The target is a VRR-NUC domain containing protein from an uncultured Caudovirales phage.

Target sequence: MVPVPTSYQAKSDYLQNNLLILRMRESQIQSQIIHWLEKEGWLVVKIIQTNKNGWPDLQIHKLGVTIFIEVKSENGIVSELQRYRHKQLTEAGFFVFITKSLKELQHEFITISEKLRQQRLVGNLN

Starting nanobody, numbered sequentially along the chain: EVQLVESGGGVVQPGGSLRLSCAASGSDFDVLYTAWYRQAPGKQRELVALINTAGRSLSADSVKGRFTISRVNAKDTVYLQMNSLRPEDTALYYCYMRAYDSEGSEKYWGQGTLVTVSS

Here is the predicted structure of the unmutated complex.
């Protein structure tokens, strides 16, 4: 099978540049999220490499609670391997959040960060 | 692909109880978590409680001790038991689900069920 010549190369360069832009935006979103979570008192661990492919980008810890966060750019998608890993983590009893922006995370997470401390106290009484 | 149907809203006096239900239907989806949000008139929508398929739950400080989120038999049904209701709990309550389907990771919202707490 022979790829299309010059036209495919131009399209390939276009796609490569778009992938780079997406990764740059994702990295910026991730940095904003890390900064905010740290300001809110979480211990944030950015995952660089594990023996498990598809692992979420962030692990965060506060008061004995661990949460996993997958950060995507606006056009990013969750891969099949990430989906599989997220299912494993959920079955192990963890919350996994997927977010494309700090604003999205704050809407779901502002309540959770403050409520996680209170939820542990309520959960012990149940 | 997934549809969420809430039920159980209504009018109740302060101190009363209601149980909201959220039933999910559809095929080929894996649930990450299900949640209840509420939106009072003139306010932003806020998270009330969430639960994952392993049964771990979290709830907002404002409802702690009064509301309990639960799920039954790993079904696609989640409940919000609301006790000791107060007028400030008056809101439109939305079921929300974060799940994977054939399109990837998707957000699903129900149409809402109204809870009114008044004397």
């Amino acid at each position: 099978m022979v790829p299309v010549p010059t036209s495919y190369q131009a399209k390939s360069d276009y796609l490569q540049n778009n992938l780079l832009i997406l990764r740059m935006r994702e990295s910026q979103i991730q940095s904003q999220i890390i900064h905010w979570l740290e300001k809110e008192g979480w211990l944030v661990v950015k995952i660089i490499q594990t023996n498990k492919n598809g692992w979420p980008d962030l692990q965060i810890h506060k008061l004995g609670v661990t949460i996993f966060i997958e950060v995507k750019s606006e056009n990013g998608i969750v891969s099949e391997l990430q989906r599989y890993r997220h299912k494993q983590l959920t079955e192990a009893g963890f919350f996994v959040f997927i977010t494309k922006s700090l604003k999205e995370l704050q809407h779901e997470f502002i309540t959770i960060s403050e409520k996680l401390r209170q939820q542990r106290l309520v959960g012990n009484l149940n | 692909e997934v549809q969420l149907v809430e039920s159980g809203g209504g009018v109740v006096q302060p101190g009363g109880s209601l149980r909201l239900s959220c039933a999910a239907s559809g095929s080929d989806f894996d649930v990450l978590y299900t949640a209840w949000y509420r939106q009072a008139p003139g306010k932003q929508r806020e998270l009330v409680a969430l639960i994952n398929t392993a049964g771990r739950s979290l709830s907002a400080d404002s409802v702690k001790g009064r509301f309990t989120i639960s799920r039954v038999n790993a079904k696609d049904t989640v409940y919000l038991q609301m006790n000791s209701l107060r007028p400030e709990d008056t809101a439109l309550y939305y079921c929300y689900m974060r799940a994977y389907d054939s399109e990837g990771s998707e957000k699903y919202w129900g149409q809402g069920t109204l809870v009114t707490v008044s004397s």

All structures and binding effects described here are computed predictions, and none of the binders has been made or assayed.

The first variant carries Ser59Tyr, at a CDR2 position with no stable contact to the target. It ranks about level with the starting design, which remains the incumbent. The tyrosine only grazes target Ile110 and Thr111, probably burying too little surface to matter.

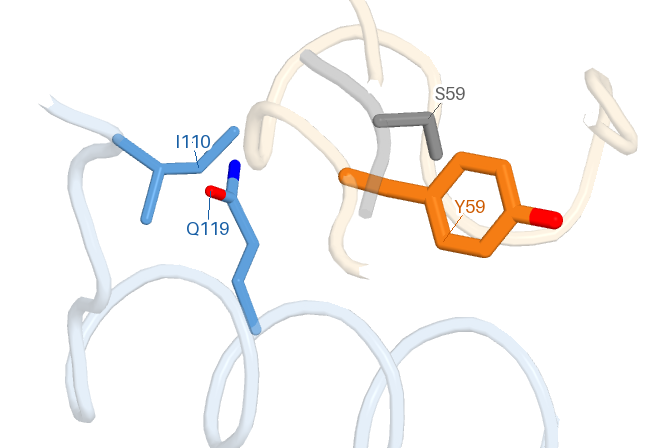
Ser59Tyr is shown with the old side chain in gray, the new one in orange, and target Ile110 and Gln119 in blue. Throughout, dashed lines are the polar contacts of just the one model drawn; the text follows the consensus of the predictions, so the two can differ.

Leu50Gln/Tyr100Thr alters two loops. In CDR2, Leu50 rests on target Phe95 and Phe97; in CDR3, Tyr100 lies against target Val78, Arg83, His86 and Ile98, hydrogen bonding to His86 and, through its backbone, to Arg83. Predicted affinity falls sharply. The pose shifts, with Gln50 meeting target Phe95 and Ile110 and Thr100 retaining only Arg83. A polar amide may suit the aromatic patch poorly, although the two changes cannot be separated.

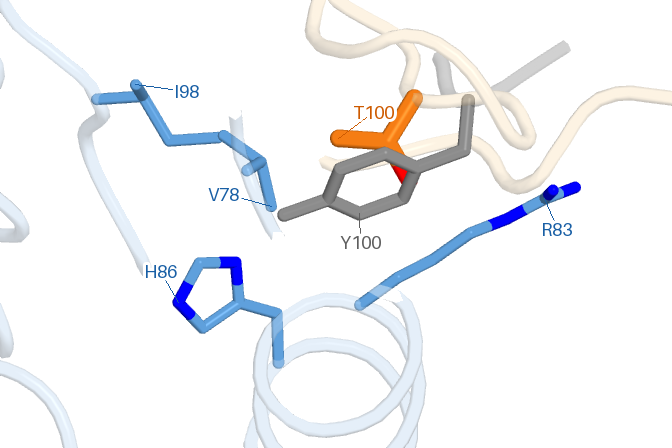
Tyr100Thr is drawn among target Val78, Arg83, His86 and Ile98.

Tyr33Trp replaces a CDR1 tyrosine that contacts target Phe95 and Phe97 and hydrogen bonds to Glu108. The variant ranks higher and becomes the incumbent. Trp33 keeps both phenylalanine contacts, leans on Glu108 and bonds to the backbone of target Val96, while binder Arg98 loses its packing against target Ile98. The larger indole probably covers this hydrophobic strand more fully.

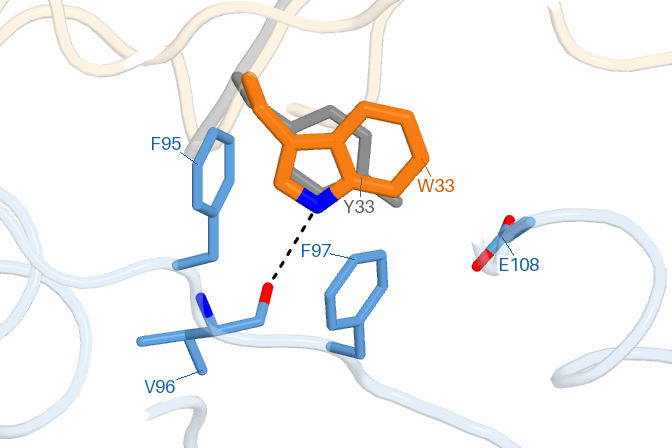
Tyr33Trp appears beside target Phe95, Val96, Phe97 and Glu108.

Leu50Asp/Asn52Asp places two acids in CDR2. Leu50 now touches target Phe95, Phe97 and Ile110, while Asn52 contacts target Thr90 and Phe95 and bonds to the Phe94 backbone. By the model, this variant is far less likely to bind. No reliable pose emerges, but burying carboxylates against aromatic rings and backbone carbonyls would plausibly be costly.

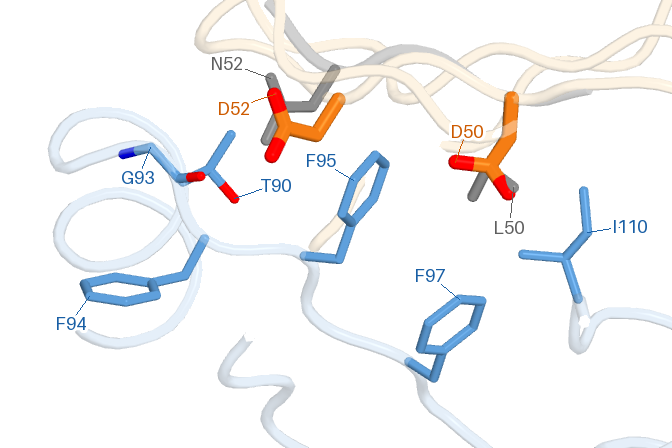
Leu50Asp/Asn52Asp is overlaid on the earlier pose, near target Thr90, Phe94, Phe95 and Phe97.

Asp30Ile/Trp33Ile/Leu58Arg/Lys107Gln spans all three loops. Binder Asp30 and Lys107 form salt bridges with target Arg83 and Glu104, respectively, Trp33 covers the phenylalanine pair, and Leu58 touches target Phe95 and Ile110. The combination ranks far lower. Ile30 meets target Lys87, Arg58 lies along target Phe95 and Ile112, and Gln107 hydrogen bonds to Glu104, but Ile33 scarcely reaches the strand. Loss of the indole and of the salt bridges could each contribute.

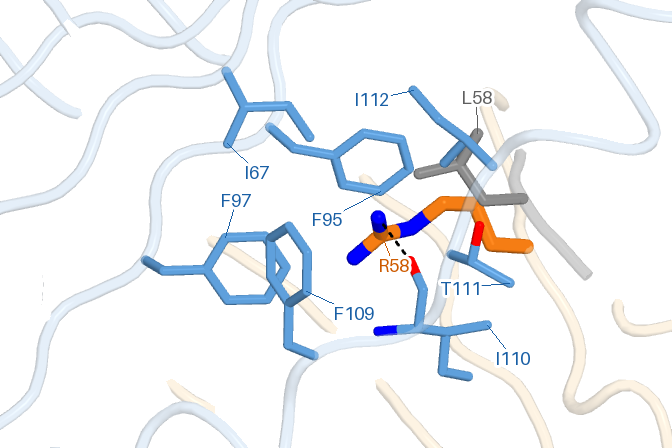
Leu58Arg is shown with target residues including Phe95, Ile110 and Ile112.

In CDR3, Arg98Tyr exchanges an arginine that pairs with target Glu104 and Glu108 and bonds to the Ile98 backbone. Predicted affinity falls. In a shifted pose, the tyrosine keeps that backbone bond and contacts target Phe97 and Ile98; binder Lys107 pairs with Glu108, which Trp33 no longer packs against. The added ring apparently does not compensate for removing a positive charge between two acids.

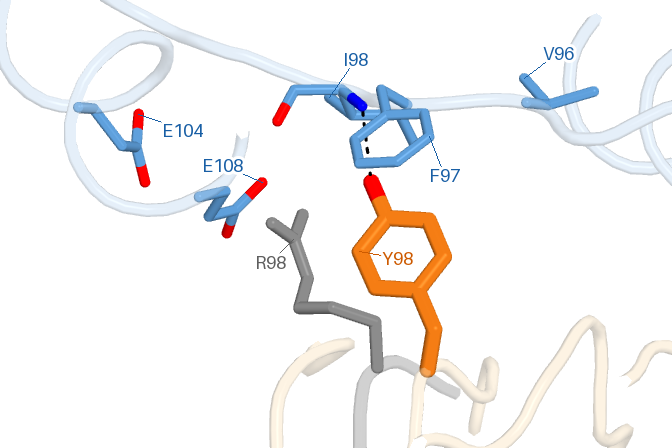
Arg98Tyr is drawn with target Phe97, Ile98, Glu104 and Glu108.

Asn52Met changes only the asparagine that sits against target Thr90 and Phe95 and bonds to the Phe94 backbone. The variant ranks far below the incumbent. Methionine touches target Gly93 and Phe95 without that bond, and despite new CDR2 bonds to target Gln119, binder Trp33 loses its hold on target Val96 and Phe97. The short amide may therefore help position the neighbouring loop as well as its own.

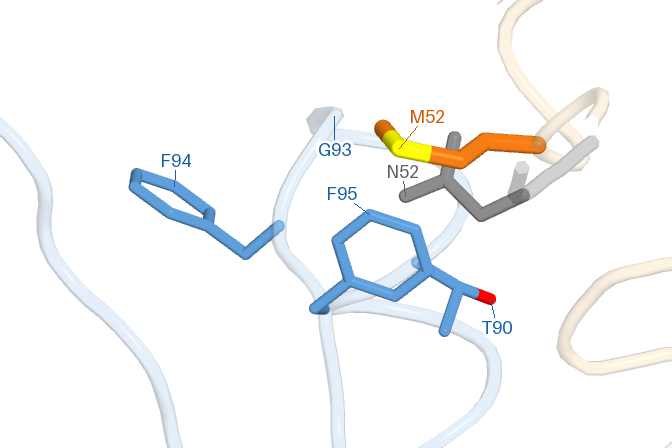
Asn52Met appears with target Thr90, Gly93, Phe94 and Phe95.

Val31Leu enlarges a CDR1 residue that has no persistent target contact. Binding becomes far less likely, by the model, which cannot place the nanobody with confidence. The contacts do not explain this result; an effect on loop shape is one possibility.

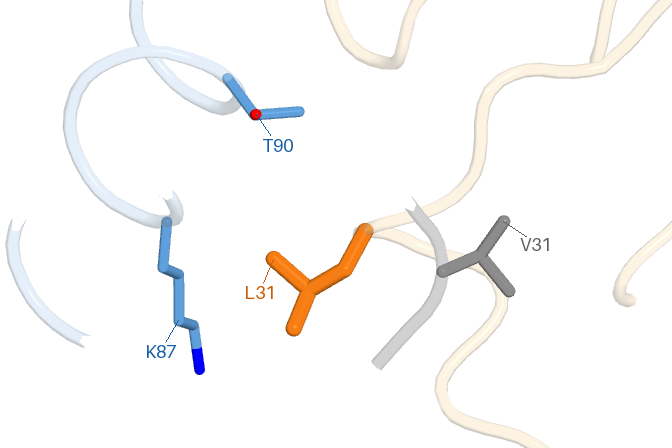
Val31Leu is shown near target Lys87 and Thr90.

In Leu32Thr/Thr53Tyr/Arg98Asn/Tyr100Ala, the original Leu32 contacts target Val96 and Ile98, and Thr53 brushes target Thr90. Arg98 pairs with the target's two glutamates, and Tyr100 lies by target Arg83 and His86. Predicted affinity falls steeply, and no dependable pose is found. Removing hydrophobic and charged contacts together may be responsible, but no single change can be blamed.

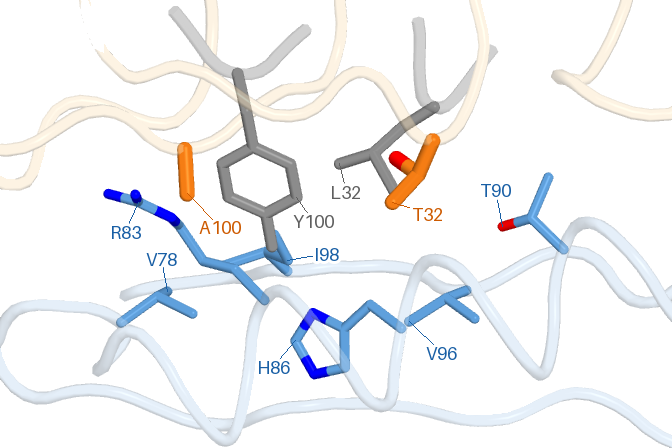
Leu32Thr and Tyr100Ala are drawn with target Arg83, His86, Val96 and Ile98.

Leu50Phe/Tyr100Phe/Asp101Tyr/Ser102Ile replaces the leucine on the target's phenylalanines and the tyrosine bonded to target His86. It also replaces Asp101, whose backbone bonds to target Arg83, and Ser102, which skims that arginine. This variant ranks far lower, with no convincing placement on the target. Crowding at position 50 or a less polar CDR3 might account for it.

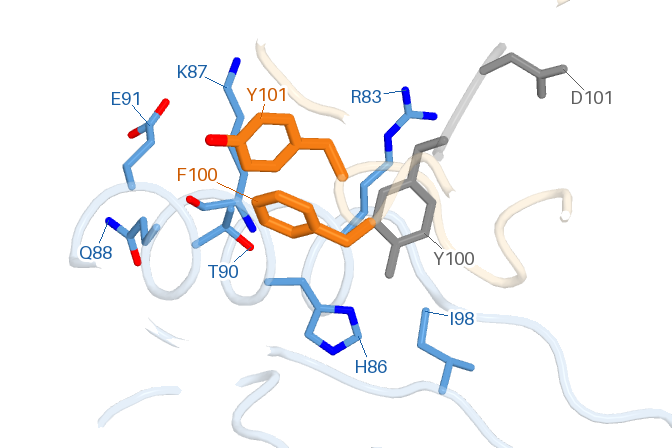
Tyr100Phe and Asp101Tyr are superimposed on the earlier pose, beside target Arg83, His86 and Lys87.

Trp33Tyr/Ser105Tyr/Glu106Arg/Lys107His restores tyrosine over target Phe95 and Phe97 and alters CDR3. There, Ser105 grazes target Ile98, Glu106 has no regular partner, and Lys107 pairs with target Glu104. The model finds the variant less likely to bind. Tyr105 rests on Ile98 and Arg106 stays free, but His107 loses the salt bridge and Tyr33 trades the target Val96 bond for one to Glu108. The reversion probably contributes, given the earlier comparison at position 33.

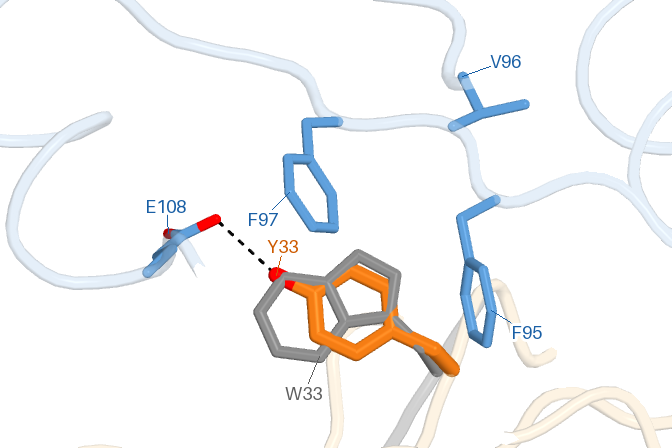
Trp33Tyr is shown against target Phe95, Val96, Phe97 and Glu108.

Ser57Thr/Asp101Val changes a CDR2 serine in faint contact with target Phe95 and the aspartate whose backbone bonds to target Arg83. Predicted affinity rises, and both changes join Trp33 in the incumbent. The new residues touch those same partners only lightly. However, binder Ala54 now meets target Thr90 and binder Arg56 bonds to the backbone of target Gly93, suggesting an indirect benefit through the seating of CDR2.

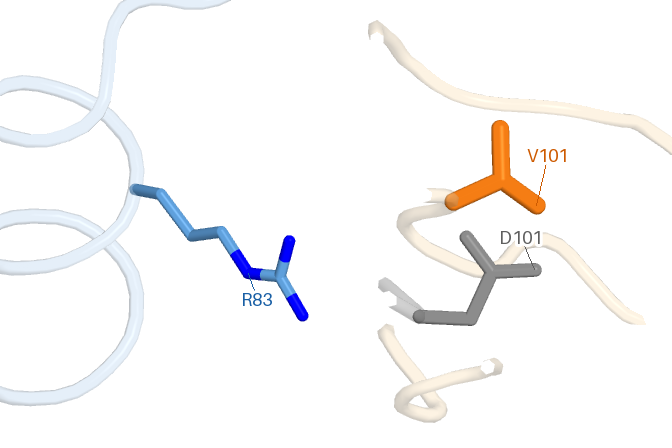
Asp101Val is drawn next to target Arg83.

In Asp28Ser/Ala54Gly/Tyr100Ser/Glu103Arg, the outgoing Asp28 has no stable partner, Ala54 rests on target Thr90, and Glu103 brushes target Ile77. Tyr100 contacts target Val78, Arg83, His86 and Ile98. The variant ranks higher, and all four changes are carried forward. Ser28 grazes Arg83, Gly54 makes a backbone-to-backbone hydrogen bond with Thr90, Ser100 keeps a bond to His86, and Arg103 is unengaged. As the pose shifts, binder Trp33 and Leu50 reach target Ile112 and binder Asn52 bonds to the target Gly93 backbone, although the bond from Trp33 to target Val96 and some framework contacts disappear. Smaller side chains may let the loops settle differently, but no change is tested alone.

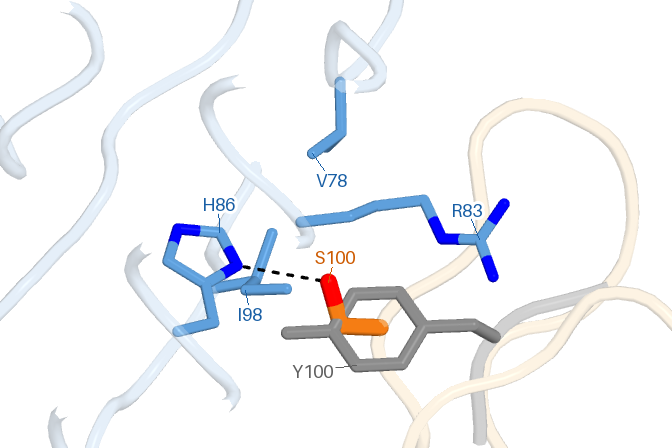
Tyr100Ser appears among target Val78, Arg83, His86 and Ile98.

Leu58Gly removes a CDR2 side chain lying against target Phe95, Ile112, Lys115 and Leu116. Predicted affinity is essentially unchanged, so the incumbent keeps its leucine. Glycine hardly touches Lys115, and the salt bridge from binder Asp61 to that lysine is lost. New packing by binder Leu47, Leu50 and Arg56 may offset the losses.

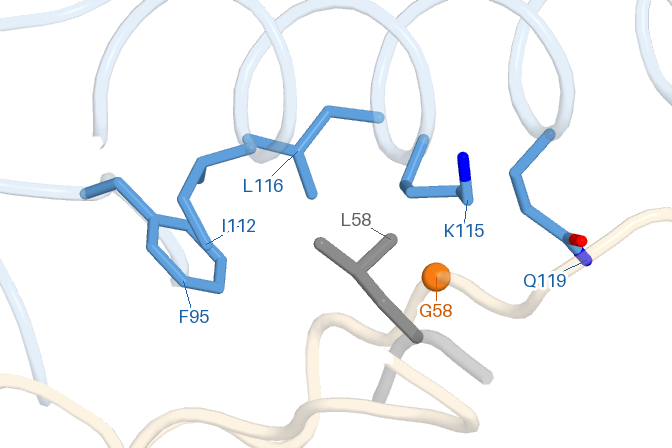
Leu58Gly is shown with target Phe95, Ile112, Lys115 and Leu116.

Asp30Ser replaces the CDR1 acid that pairs with target Arg83 and touches Lys87. The variant ranks about the same and is not retained. Serine makes only glancing contact with either residue, while binder Ser100 gains contact with Arg83 and the backbone of binder Arg103 bonds to target Lys100. This salt bridge appears dispensable, perhaps because other contacts compensate.

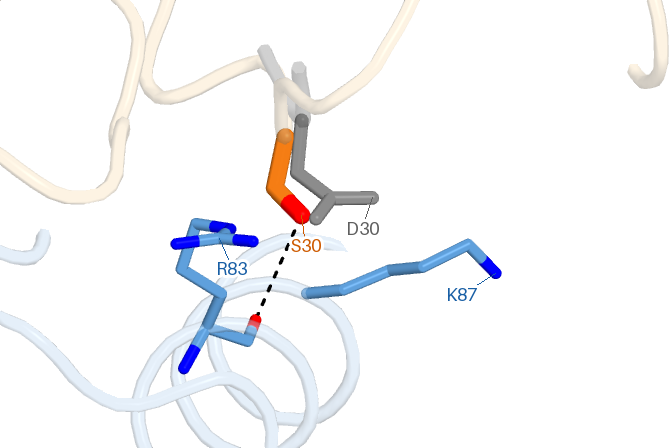
Asp30Ser is drawn beside target Arg83 and Lys87.

Tyr96Arg alters the CDR3 tyrosine that hydrogen bonds to target Glu108. By the model, the result is far less likely to bind. Arg96 nevertheless lies against Glu108 and forms a salt bridge with it, so the contacts offer no explanation. The tyrosine ring may support the nanobody's own structure.

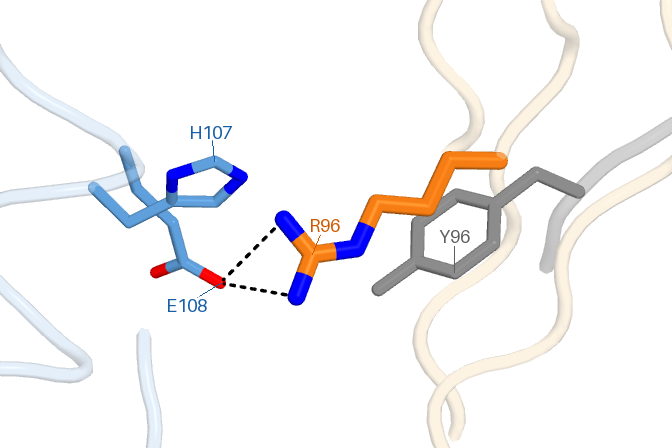
Tyr96Arg appears with target His107 and Glu108.

Asp30Ser/Asn52Arg/Ser59Glu/Ser102Asp replaces the acid paired with target Arg83 and the asparagine bonded to the backbone of target Gly93 and Phe94. Of the original serines, Ser59 bonds through its backbone to target Lys115, and Ser102 bonds to target Val78 and Glu80. Predicted affinity falls greatly. Ser30 and Glu59 make only slight contacts, while Asp102 pairs with Arg83 and still bonds to Val78. Arg52 keeps the Gly93 bond but not the one to Phe94, and binder Arg56 leaves target Phe95 and Gln119. Since Asp30Ser alone is neutral and Asn52Met also ranks far lower, Asn52Arg is a plausible but unproven cause.

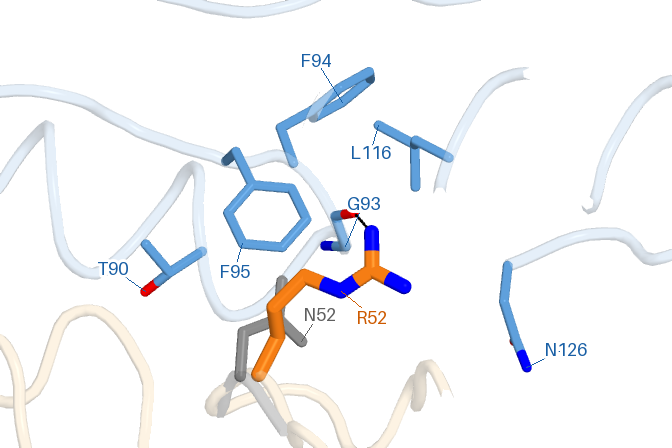
Asn52Arg is shown with target residues including Thr90, Gly93, Phe94 and Phe95.

The best design overall carries Asp28Ser/Tyr33Trp/Ala54Gly/Ser57Thr/Tyr100Ser/Asp101Val/Glu103Arg. It ranks far higher than the starting nanobody, and its interface is predicted with confidence.

Final sequence: EVQLVESGGGVVQPGGSLRLSCAASGSSFDVLWTAWYRQAPGKQRELVALINTGGRTLSADSVKGRFTISRVNAKDTVYLQMNSLRPEDTALYYCYMRASVSRGSEKYWGQGTLVTVSS

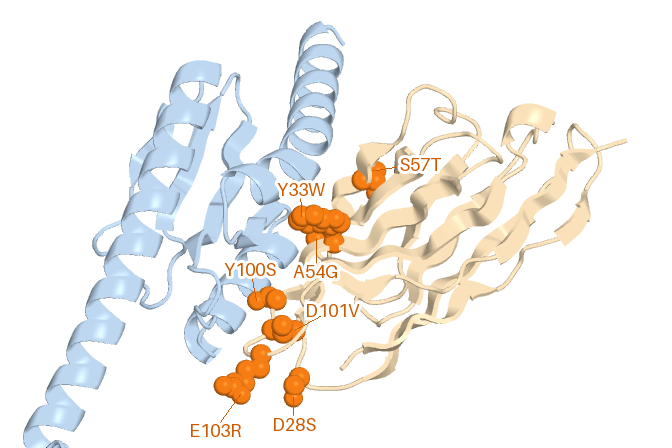
The final complex is shown with the target in pale blue, the binder in pale orange, and side chains that differ from the start as orange spheres.

Against this target, the predictions favor a binder that covers the strand bearing Phe95, Val96, Phe97 and Ile98, together with nearby helical Ile112, with hydrophobic side chains. Binder Leu32, Trp33 and Leu50 provide this cover, and tryptophan at position 33 is the only change shown to raise predicted affinity by itself. Around that core, the model favors well-placed polar groups: a short amide at binder position 52 for the target backbone at Gly93 and Phe94, tyrosine at 96 for target Glu108, and arginine at 98 for target Glu104 and Glu108. Small residues at binder positions 54 and 100 fit beside target Thr90 and His86, although the evidence comes from a combined variant.

Binder Asp30 and Leu58 can each be shortened with little predicted effect, whereas Val31 is best kept despite lacking a steady target contact. The predictions disfavor a long side chain at position 52, exchanging Arg98 for tyrosine, and exchanging Tyr96 for arginine, even though that adds a salt bridge. Less certainly, since the changes were never isolated, they also disfavor polar, acidic or bulkier replacements for Leu50.